Client: A tryptophan stands out in the site on my target, a PAS domain-containing protein from Thalassobaculum sp.

The target sequence: MLDSERWRISIRPLHDGVPAFPGFESIVDLWNRKRGGRLLPSRRDFELWDLGHWAGHVNFSIRTDRGPRFSLYGSENARLFGKDLTGQFLCDHIVDDYRSEIVSFFEELSRQIAVGHISGQSVMLDRQWLSVETLVLPLGDDHLIANRFMHVINAAIGPWMGTPRGWLADPH

The starting minibinder: MSERERELEELRREYMASLRVQIAALEARAEAAARGETDADPDDAEELAWILEDARKLLAVLQGPGGADERALREAQSVLRQFQ

Consultant: That is the target's W49, which with neighbouring L48 meets the binder's second and third helices. Every structure and binding verdict here comes from computation, not experiment.

Client: Does A28R/S78D/V79I/Q82R gain or lose affinity?

Consultant: It is predicted to lose heavily, with no reliable placement on the target. Originally, binder S78 and Q82 hydrogen-bond to target backbone, V79 rests on target L48 and W49, and A28 makes no lasting contact. Arginine might crowd position 82, but no substitution is isolated.

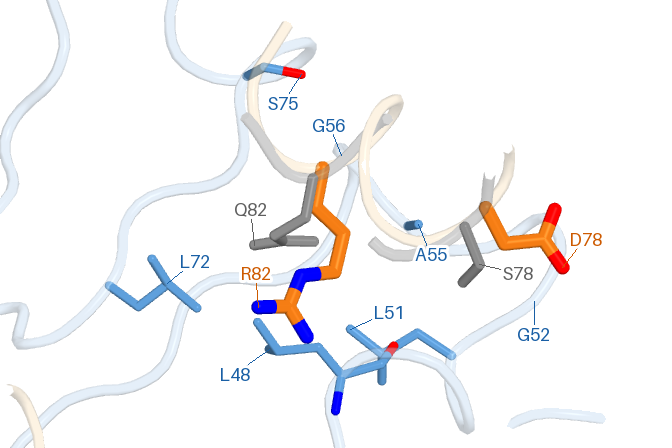
Q82R and S78D, overlaid on the earlier pose near target L48, G52 and L72, with old side chains gray, new ones orange and target residues blue. Only one of the repeated predictions is pictured each time, with dashes for its possible hydrogen bonds; a bond that most other predictions lack is treated as absent in the text.

Client: Does W50L/K57M/Q63N/Q82E make the binder less effective?

Consultant: Yes, far less in the model, and its position is again uncertain. Binder W50 normally lies against target R43, R44 and R148. Leucine may cover them poorly, though Q82's hydrogen bonds are also at stake.

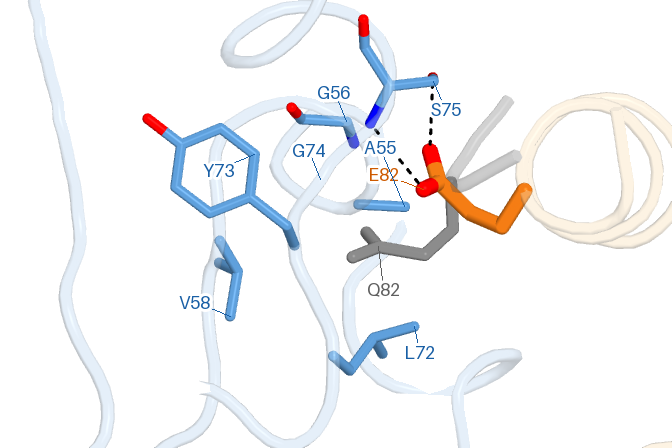
Q82E near target G56, V58 and S75.

Client: How does D41E/L58A/E75D/Q82D affect recognition?

Consultant: Predicted recognition suffers. Binder E41 lacks the old salt bridge to target R69, and the shorter D82 no longer reaches target V58, L72 or S75. Either could contribute. Binder positions 58 and 75 still touch target W49.

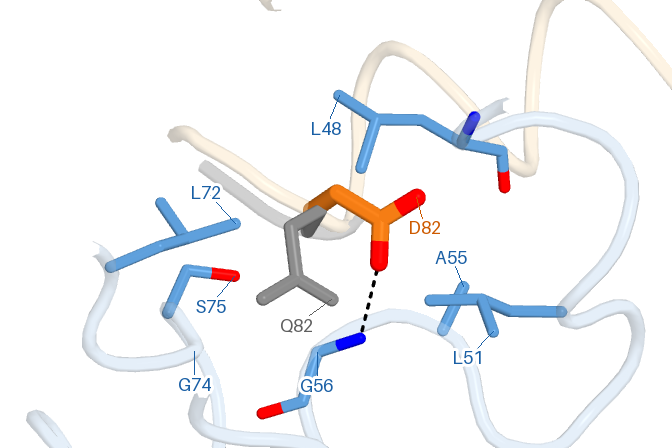
Q82D beside target L48, A55 and G56.

Client: Does S78D alone raise or lower affinity?

Consultant: Neither; computed affinity is about unchanged. Aspartate touches target G52 but drops serine's hydrogen bond to its backbone, suggesting that bond is dispensable.

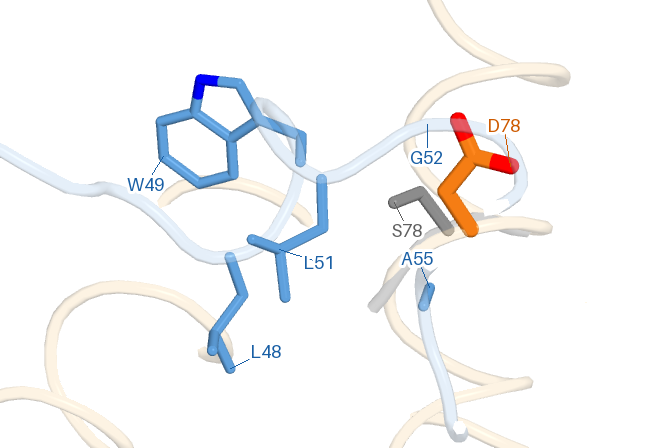
S78D beside target W49 and G52.

Client: Is I51S/D54M a less effective binder?

Consultant: Yes, much less, by prediction, and no convincing complex forms. Binder I51 normally contacts target L48 and L72, while D54 hydrogen-bonds to that L48's backbone. Serine offers little nonpolar surface and methionine cannot stand in for that bond, so either may hurt.

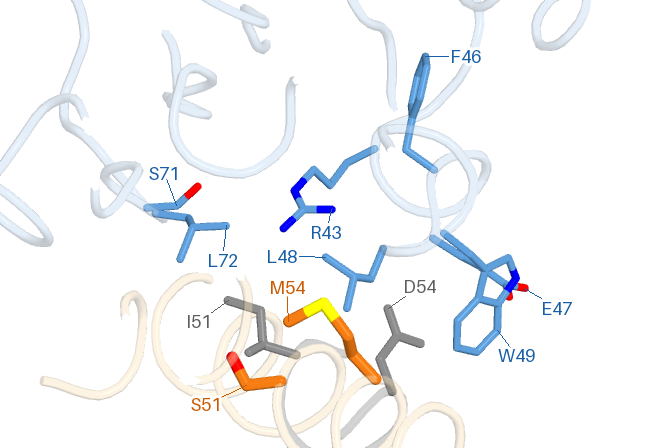
D54M and I51S near target L48, W49 and L72.

Client: Help me understand what D44E/Q82M does to recognition.

Consultant: It looks essentially the same in the model. Binder E44 swaps a salt bridge with target R69 for contact with T86. Binder M82 replaces side-chain hydrogen bonds with packing among target L48, A55 and L72, keeping its backbone bonds to S75. The effects might cancel.

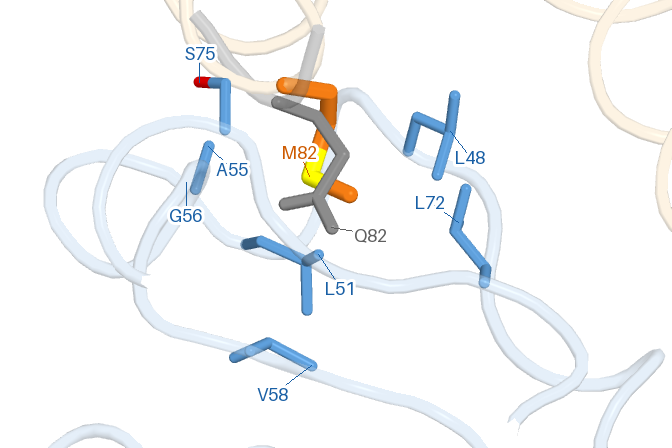
Q82M among target L48, A55 and L72.

Client: Does L58A gain or lose affinity?

Consultant: It gains predicted affinity and becomes the running best. Alanine only grazes target W49, but binder V61 and S78 now meet that ring, and binder K57 pairs with target E47. Removing bulk may let the helices settle closer, a benefit perhaps masked in the earlier combination.

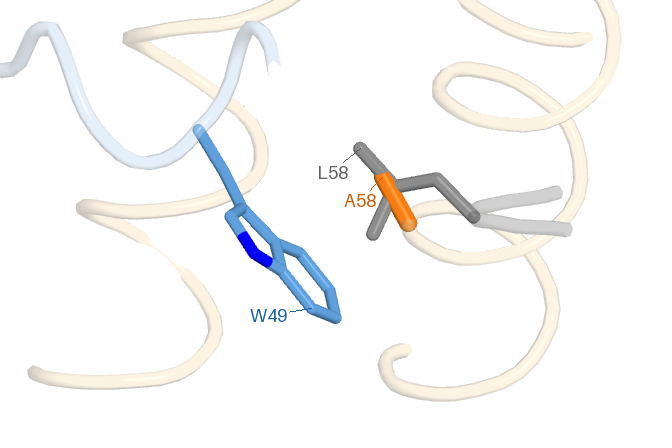
L58A next to target W49.

Client: Does adding E75K/Q84L weaken binding?

Consultant: No; it is expected to be equally effective, so L58A alone stays. Binder position 75 leans on target W49 with either charge, probably through its carbon chain. Binder position 84 just brushes target S75 either way.

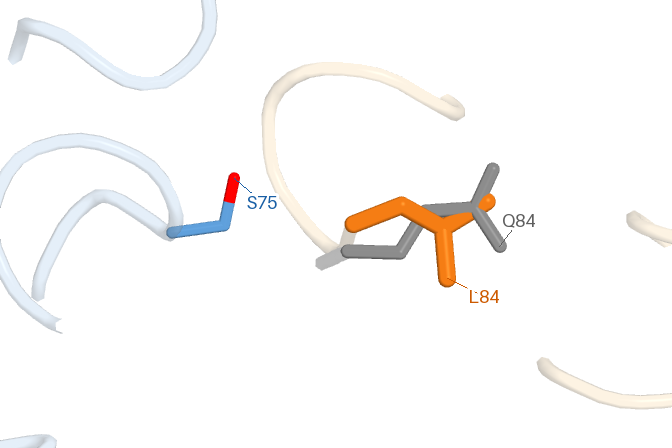
Q84L near target S75.

Client: What happens to recognition with D41Q/I51F?

Consultant: It falls sharply in the prediction. Binder Q41 touches target R69 more, but without charge. Binder F51 still meets target L48 and L72, while binder W50 loses target R148. The larger ring may displace its neighbour, though the substitutions aren't separated.

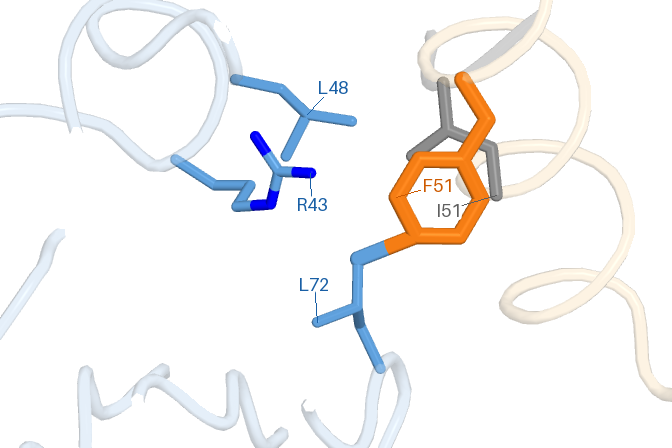
I51F beside target L48 and L72.

Client: Does affinity rise or fall with E47D/S78V?

Consultant: Modelled affinity falls a long way. Binder D47 adds a salt bridge to target R148 but loses L72. Binder V78 cannot keep serine's hydrogen bonds to the target's L48 and G52 backbone, and binder I51 and Q82 come off that leucine. Weaker packing may outweigh the added bridge.

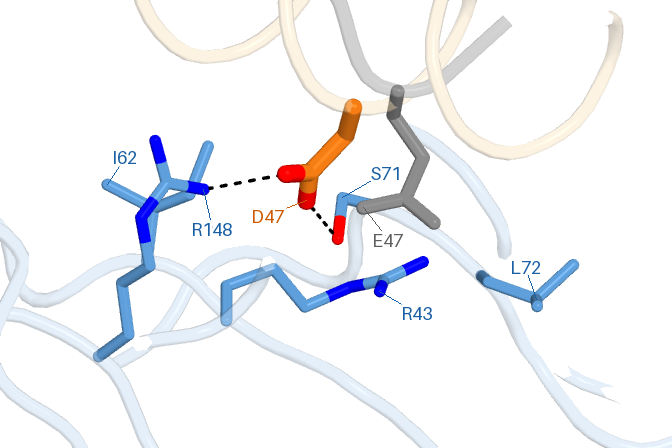
E47D near target R43, S71 and R148.

Client: Is E47D by itself less effective?

Consultant: Yes, predicted binding is weaker. The shorter acid keeps target R43 and S71 but loses L72, and binder D43 and W50 both let go of target R148. Glutamate's reach appears useful in this background.

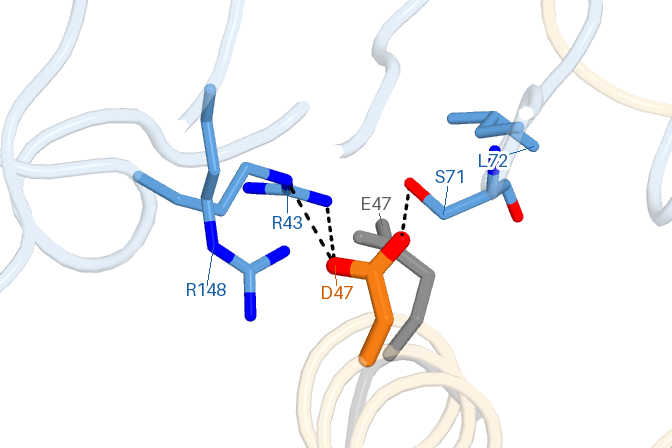
E47D with target R43, S71 and L72.

Client: How well does D54N/E75K/S78V/Q82M recognise the target?

Consultant: Computed recognition improves, making this mutant the running best. Binder N54 keeps the hydrogen bond to target L48 without a negative charge beside target E47. Binder K75 and V78 lie against target W49, and M82 packs among target L48, L51, A55 and L72. Binder W50 gains a hydrogen bond to the backbone of target F46. Less repulsion and more nonpolar packing plausibly help, but the credit belongs to the set.

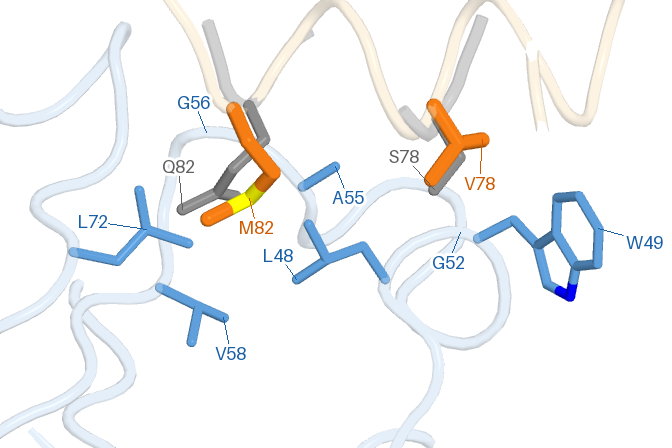
Q82M and S78V near target L48, W49 and L72.

Client: Does E46Q/E53D/V79L/M82L gain or lose affinity?

Consultant: A large loss is predicted. Binder positions 46 and 53 both give up salt bridges to target R44. Binder L79 retains valine's partners, but branched L82 loses target L51, L72 and S75. Both charge pairing and fit may suffer.

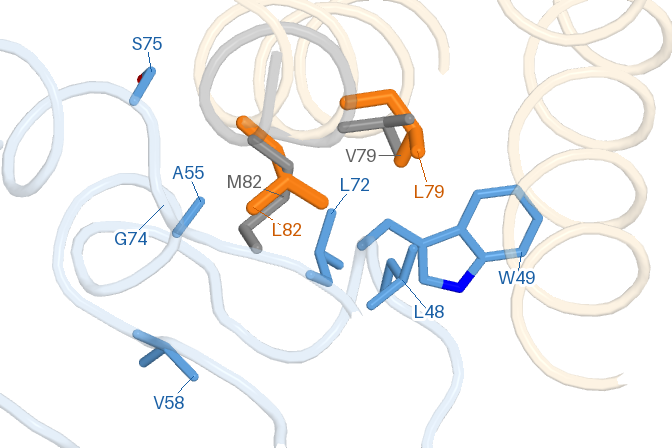
M82L and V79L near target L48, W49 and A55.

Client: Does A45R/N54D/V78D/V79I reduce effectiveness?

Consultant: Yes, greatly, in the model. Binder D54 again puts like charge near target E47, D78 sets an acid against target W49, and binder W50 loses target F46 and L48. Binder R45 makes no stable contact, and I79 keeps valine's partners. The acids are suspects, although S78D was tolerated earlier.

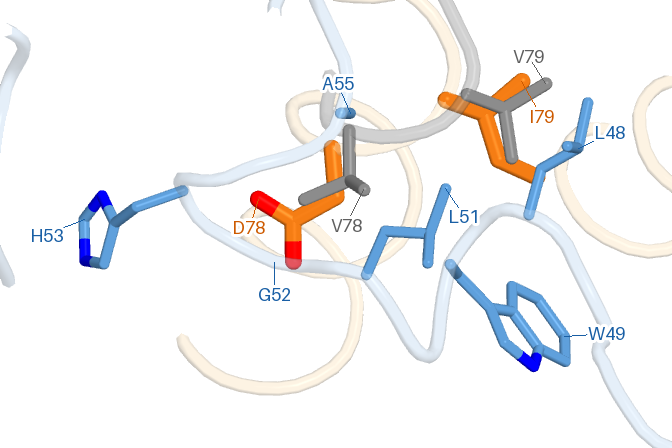
V78D and V79I near target L48, W49 and G52.

Client: And how does E47D/Q84L affect recognition?

Consultant: Predicted recognition improves, and this mutant becomes the running best. Binder D47 keeps its bridges to target R43 and R148 and adds contact with I62. Binder D41 and D43 regain bridges to target R69 and R148 respectively, and binder L84's backbone hydrogen-bonds to target R79. E47D hurt earlier, so the background or the pairing probably matters; the contacts don't settle which.

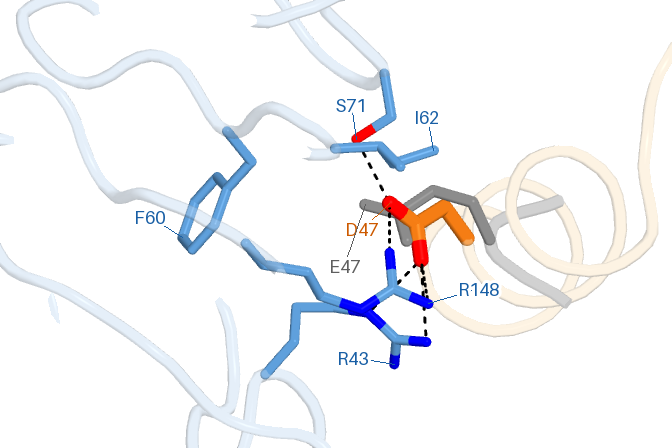
E47D among target R43, I62 and R148.

Client: Which design is best overall?

Consultant: That one, carrying E47D/D54N/L58A/E75K/S78V/Q82M/Q84L. Its interface is confidently modelled, with far better predicted binding than the start.

Its sequence: MSERERELEELRREYMASLRVQIAALEARAEAAARGETDADPDDAEDLAWILENARKALAVLQGPGGADERALRKAQVVLRMFL

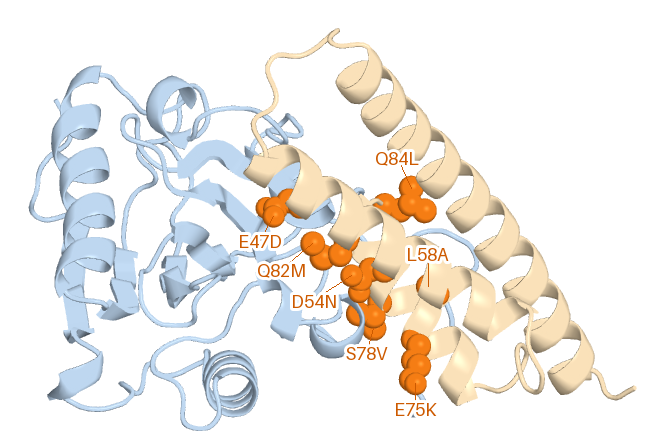
The final complex, target pale blue and binder pale orange, with side chains that differ from the start as orange spheres.

Client: So what does this target want?

Consultant: The predictions favor acids at binder positions 41, 43, 44, 46, 47 and 53, facing target R43, R44, R69 and R148, with the best length at 47 depending on context. They favor binder W50 against target R43, R44 and F46, and a neutral hydrogen-bonding N54 near target E47.

Around target L48, W49 and L72, they favor binder I51, V78, V79 and a flexible M82, with a small alanine at 58. Binder position 75 tolerates either charge.

Avoid, provisionally, replacing binder W50 or I51, putting charge at 82, or giving up the bridges to target R44. Each accompanied predicted losses, though always alongside other substitutions.